Mutating a nanobody at its interface with XoxI

The target was XoxI, from the Telluria group: MSIVSISAALNLPAAQVWQTISGFDSLAQWTGSIASSQLEQGGRLRRLTTGDGIVIVERLEYYSESEQTYTYSIVDSPLPVTRYYATLDVTAAGPGRSVVEWSCDFDSAPADEQAMVDIFRNFYRAALDHLERQLSA

The starting binder was a nanobody (VHH) of 118 residues: QVQLVETGGGLVQAGGSLRLSCATSGFTISDYKMGWYRQAPGKERELVASINLSGGTKYADSVKGRFTISRDNAKNTISLEMNSLKPDDTAVYYCNILFGYRRPNDNWGQGTQVTVSS

The site lay mostly on the target's β-strands, with the acidic D89, E101 and D105 set among serines, threonines, tyrosines and I3. The binder's CDR2 hydrogen-bonded to target D89, T91 and E101, CDR1 reached target I3, T87 and S103, and CDR3 met target M1, Y62, E67, Y85 and D105.

All structures and effects on binding were computed, not measured. Residues are numbered sequentially along each chain, without an antibody numbering scheme. Each step mutated the binder and was compared with the parent, the best design up to that point.

The first step, K33→R in CDR1, improved predicted binding. The lysine had hydrogen-bonded to target T87 and S103, whereas the arginine formed salt bridges with target D89 and E101. Its broad guanidinium group probably suited this acidic patch better. Binder K58 also gained a salt bridge to target D89, while binder N52 lost a hydrogen bond to target E101. This variant became the parent.

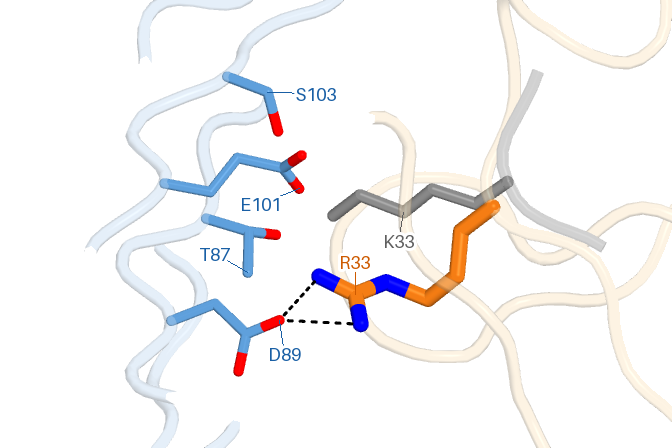
K33→R near target T87, D89, E101 and S103, with the old side chain gray, the new one orange and target residues blue. These views use one predicted model apiece and draw its polar contacts as dashes; the description keeps to bonds found in a majority of the models.

With R102→G in CDR3, the modelled interface improved again. The arginine had packed against and hydrogen-bonded to target Y62 and paired with target E67; glycine made no lasting contact. Binder D31 gained packing on target I3, but binder R33 lost its bridge to target E101 and binder F99 left target M1. The contacts do not explain the gain, though glycine may have let the loop settle more easily. The mutation was kept.

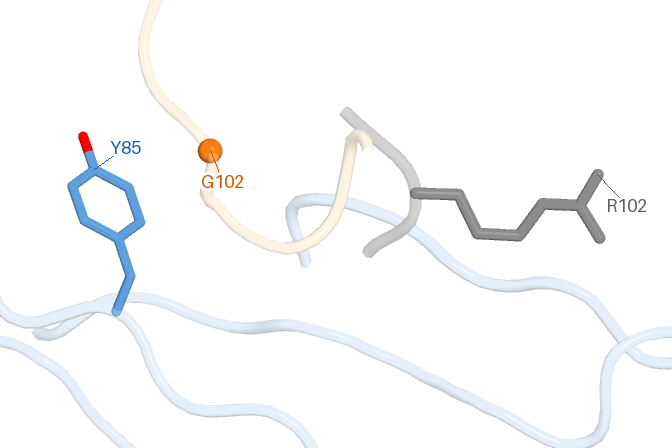
R102→G beside target Y85, with the old binder laid onto the new pose.

L53→N in CDR2 sharply reduced predicted binding. Leucine had packed on target S5 and E101, with its backbone hydrogen-bonded to E101. Asparagine only grazed them, and binder N52 lost its bond to target D89. A polar amide was apparently a poor substitute for nonpolar packing here. The parent was retained.

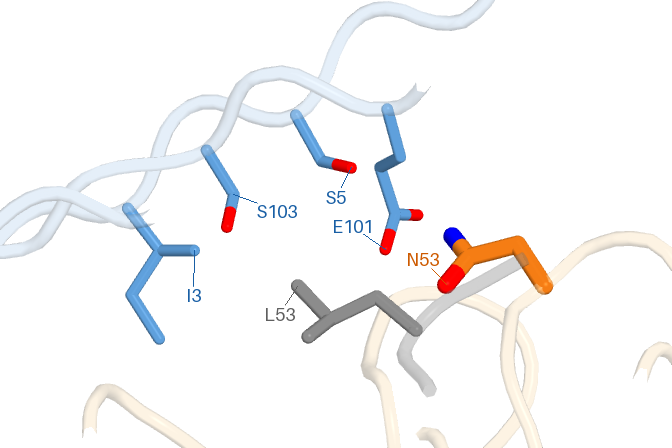
L53→N with target I3, S5, E101 and S103.

Y101→N in CDR3 also caused a large deterioration of the modelled interface and was dropped. Asparagine actually packed on target Y85, which the tyrosine had hardly reached, but binder R103 lost both its packing on that residue and its salt bridge to target D105. The tyrosine may have mattered for the shape of the loop.

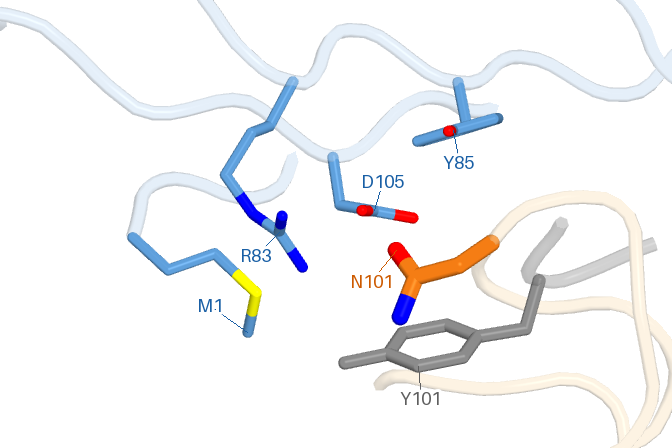
Y101→N with target M1, R83, Y85 and D105.

After N52→R + G56→D, predicted binding fell steeply, and the pair was discarded. Binder N52 had hydrogen-bonded to target D89 and T91 and packed on target E101, while binder G56 lay at the edge of target T91. The variant could not be placed reliably on the target. Crowding or an extra negative charge could have been responsible, but the two mutations could not be separated.

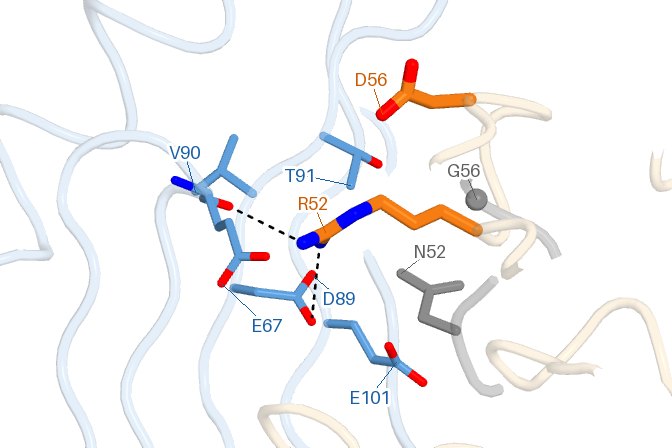
N52→R + G56→D near target D89, T91 and E101.

F99→T in CDR3 greatly reduced predicted binding and was set aside. Phenylalanine had packed against target Y62, and with threonine the binding position became uncertain. A small, branched side chain probably could not replace the ring's broad surface.

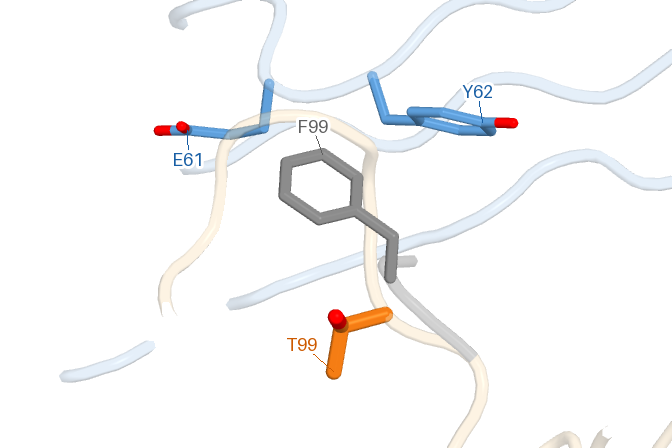
F99→T beside target E61 and Y62, with the variant laid onto the parent's pose.

With N52→H + T57→Q, the modelled interface deteriorated markedly. Histidine bonded to target D89 and E101 instead of D89 and T91, while glutamine, like threonine, only brushed target T91. Binder S54 lost both hydrogen bonds to target E101. That loss may have outweighed new contacts elsewhere, although neither mutation could be blamed individually. Neither was kept.

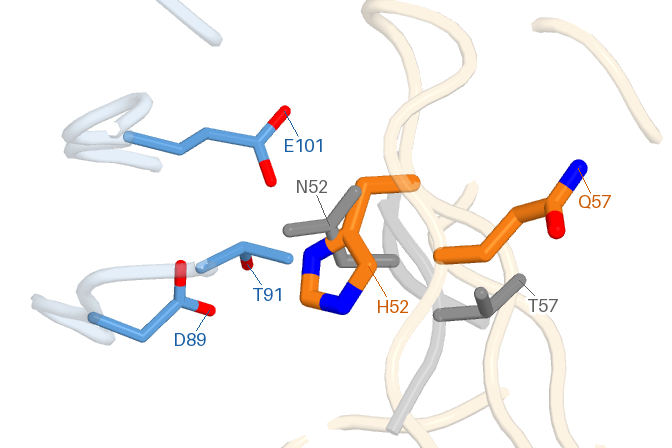
N52→H + T57→Q with target D89, T91 and E101.

L53→F + R103→K left predicted binding much reduced, so the parent stood. Phenylalanine kept the leucine's contacts and added target I3 and S103, yet binder D31, Y32 and K58 each lost packing. Lysine lacked the arginine's bridge to target D105 and scarcely met target Y85. Either mutation could have done the damage, and the wider contact at position 53 did not offset it.

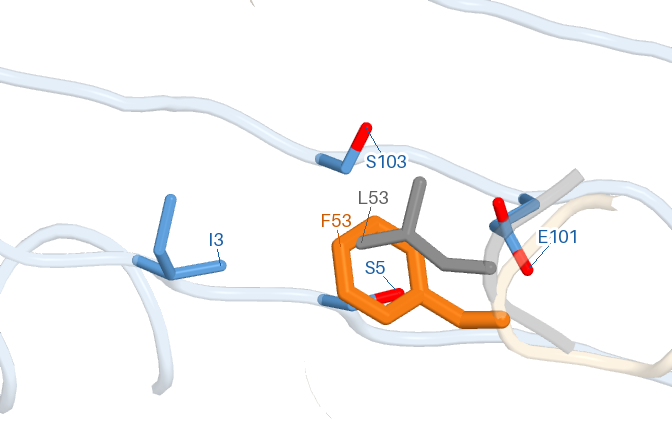
L53→F, one of the two mutations, with target I3, S5, E101 and S103.

G56→R alone severely reduced predicted binding and was rejected. Glycine had made only marginal contact with target T91, but with arginine no dependable binding position emerged. Despite the nearby target acids, the CDR2 turn may have lacked room for a large side chain or needed glycine's backbone freedom.

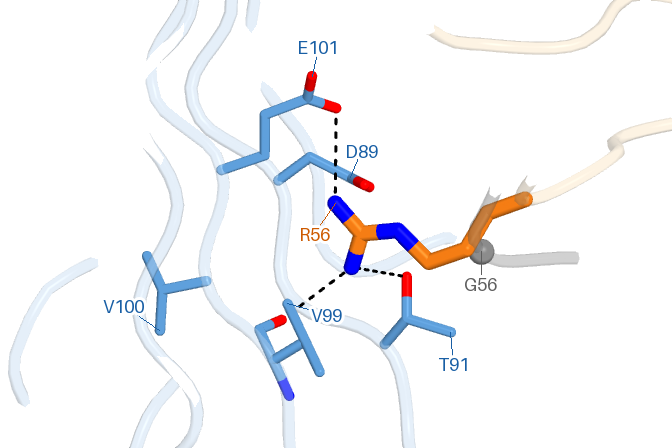
G56→R near target D89, T91, V99 and E101.

The modelled interface deteriorated badly with S54→R, which was also dropped. Serine had bonded to target E101 through both backbone and hydroxyl, whereas the arginine variant had no well-defined placement. A short hydrogen-bond donor seemed to fit this carboxylate better than a long, positively charged one.

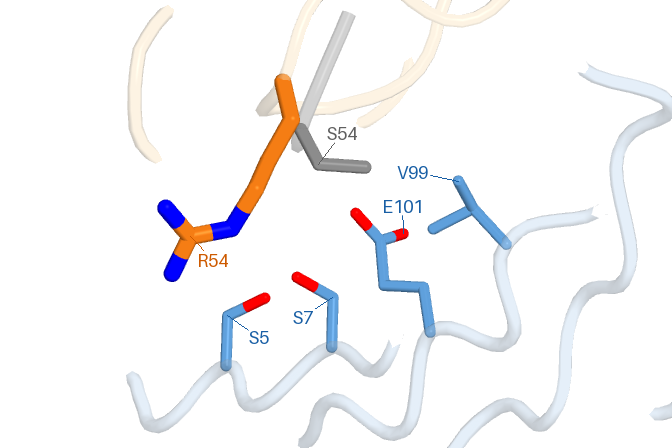
S54→R near target S5, S7, V99 and E101, with the variant laid onto the parent's pose.

N52→F brought another large reduction in predicted binding and was not kept. Phenylalanine could not reproduce the asparagine's hydrogen bonds to target D89 and T91, and the complex was no longer modelled with confidence. Together with the arginine and histidine variants, this suggested a need for a compact polar side chain.

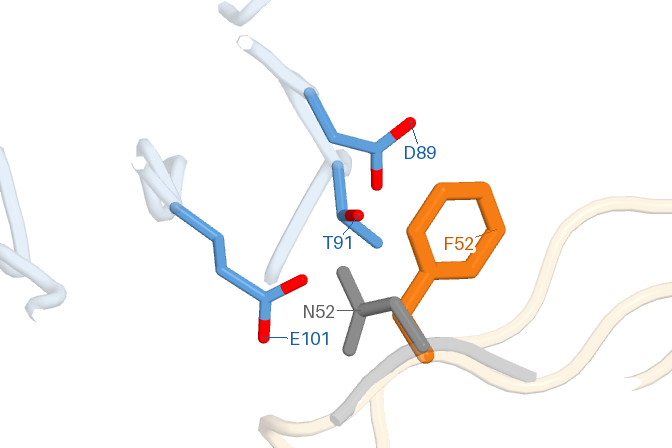
N52→F near target D89, T91 and E101, with the variant laid onto the parent's pose.

R103→W left predicted binding essentially unchanged, and the parent remained. Tryptophan preserved the packing on target Y85 but gave up the salt bridge to target D105. The bridge thus appeared dispensable, at least when a large, flat side chain still lay against the tyrosine.

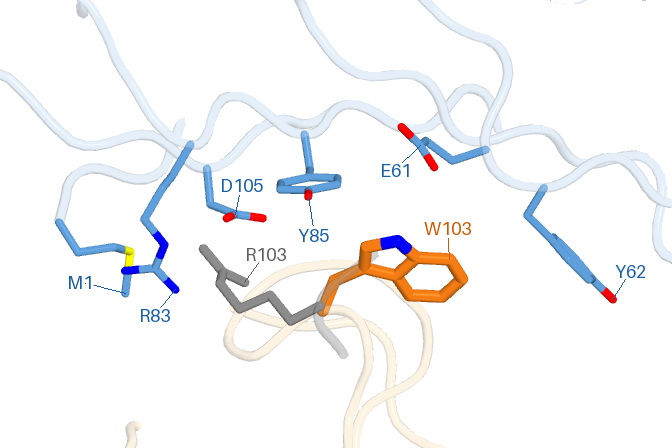
R103→W near target Y62, R83, Y85 and D105.

I29→V + T57→I improved predicted binding. Position 29 in CDR1 made no persistent target contact before or after, and position 57 in CDR2 still only skimmed target T91. The one gain was packing of binder L53 on target S103. The effect was probably indirect, through loop positioning, and could not be assigned to either mutation. Both entered the parent.

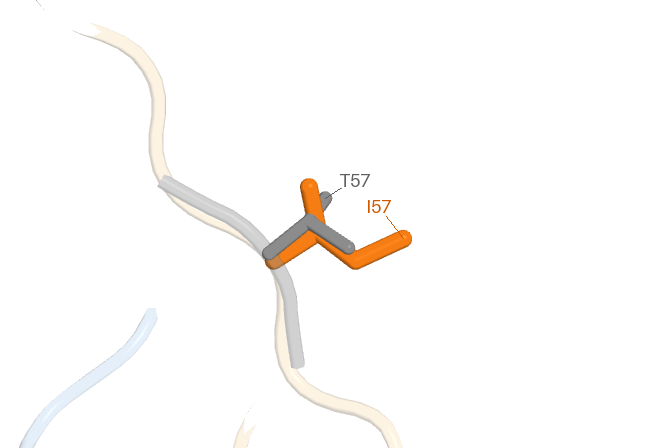
T57→I, one of the two mutations, with no target residue close enough to be drawn.

Repeated on this parent, L53→N again made the modelled interface deteriorate sharply and was discarded. This time asparagine held on to target S5 and E101, including the backbone bond, but lost target S103, and binder N52 lost its bond to target T91. In both backgrounds, replacing the leucine disturbed its neighbour, suggesting that it helped to seat CDR2.

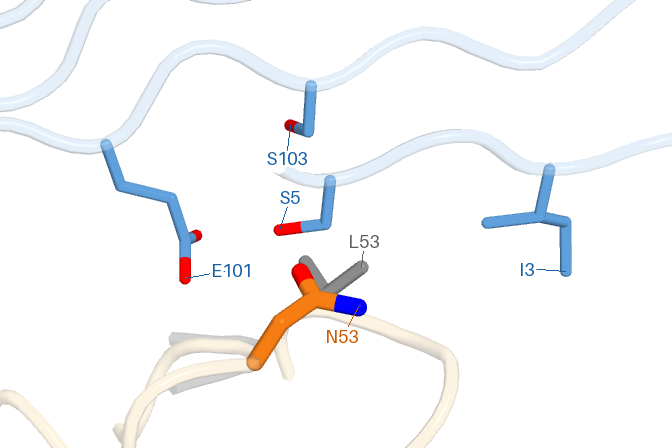
L53→N in the later parent, with target I3, S5, E101 and S103.

D31→R in CDR1 reduced predicted binding and was not carried forward. Both side chains packed on target I3, a nonpolar residue with no charge to complement. Binder L53 lost its contact with target S103, perhaps because the longer arginine shifted the loops.

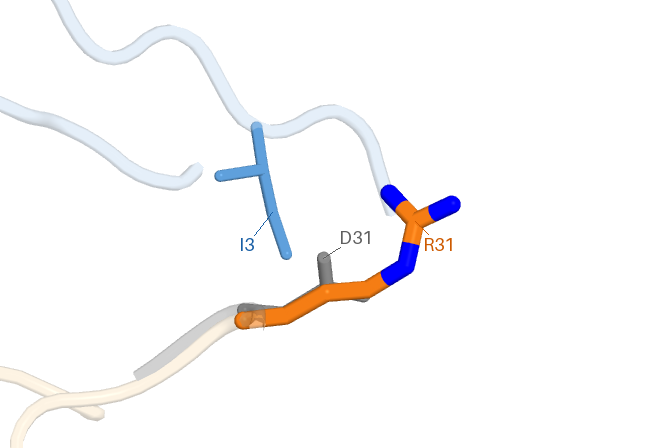
D31→R beside target I3.

With L53→V + K58→D, predicted binding dropped heavily, and the pair was rejected. Lysine had formed a salt bridge with target D89, hydrogen-bonded to the backbone of target E67 and V90, and packed on target E67 and T91. The variant found no reliable placement. Aspartate would be expected to repel the target acids and valine to pack less far than leucine, but their shares were unknown.

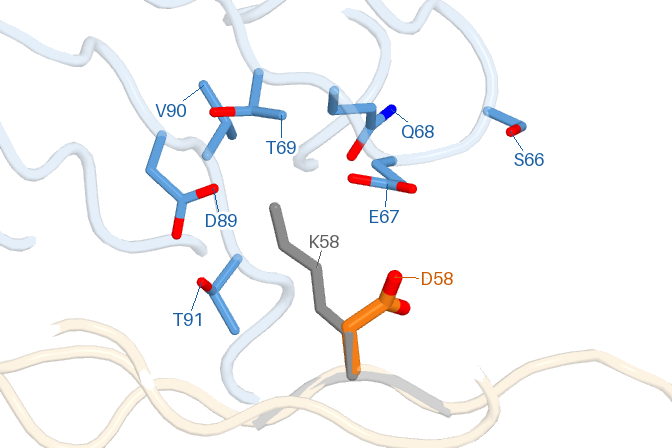
K58→D near target E67, D89, V90 and T91, with the variant laid onto the parent's pose.

F99→Y made no appreciable difference to predicted binding, and the parent was kept. Phenylalanine had packed on target Y62 and T71; tyrosine retained only T71. Set against the threonine result, this suggested that an aromatic ring mattered more than the particular contact with target Y62.

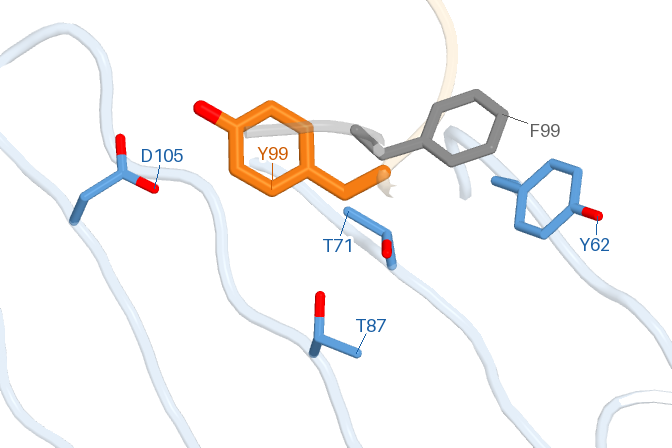
F99→Y with target Y62, T71, T87 and D105.

The best design carried I29→V + K33→R + T57→I + R102→G. Its interface was modelled with confidence, and its predicted binding was greatly improved over the start.

Its sequence was: QVQLVETGGGLVQAGGSLRLSCATSGFTVSDYRMGWYRQAPGKERELVASINLSGGIKYADSVKGRFTISRDNAKNTISLEMNSLKPDDTAVYYCNILFGYGRPNDNWGQGTQVTVSS

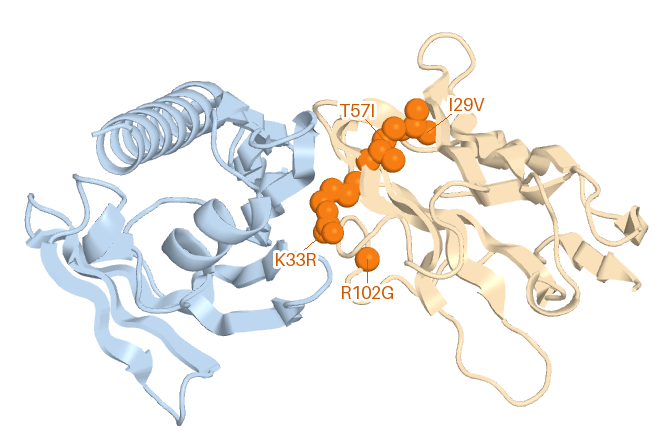
The final complex, with the target pale blue, the binder pale orange and the side chains that differ from the start as orange spheres.

The predictions favored a binder anchored on target D89, T91 and E101. Binder R33 and K58 supplied positive charge to D89, while the compact, polar N52 and S54 supplied hydrogen bonds. Leucine was preferred at binder position 53, against target S5, E101 and S103, and glycine at 56. In CDR3, the predictions favored an aromatic ring at 99, tyrosine over asparagine at 101, glycine over arginine at 102, and arginine or tryptophan at 103 against target Y85. Binder V29 and I57 were favored as a pair.

The changes to avoid, on these predictions, were bulky side chains at binder positions 52, 54 and 56, asparagine at 53, loss of the ring at 99 and, probably, an acid at 58. Although the site was acidic, arginine reduced predicted binding at 31, 54 and 56. Positive charge was favored where it could reach a target carboxylate without disturbing the close fit of CDR2.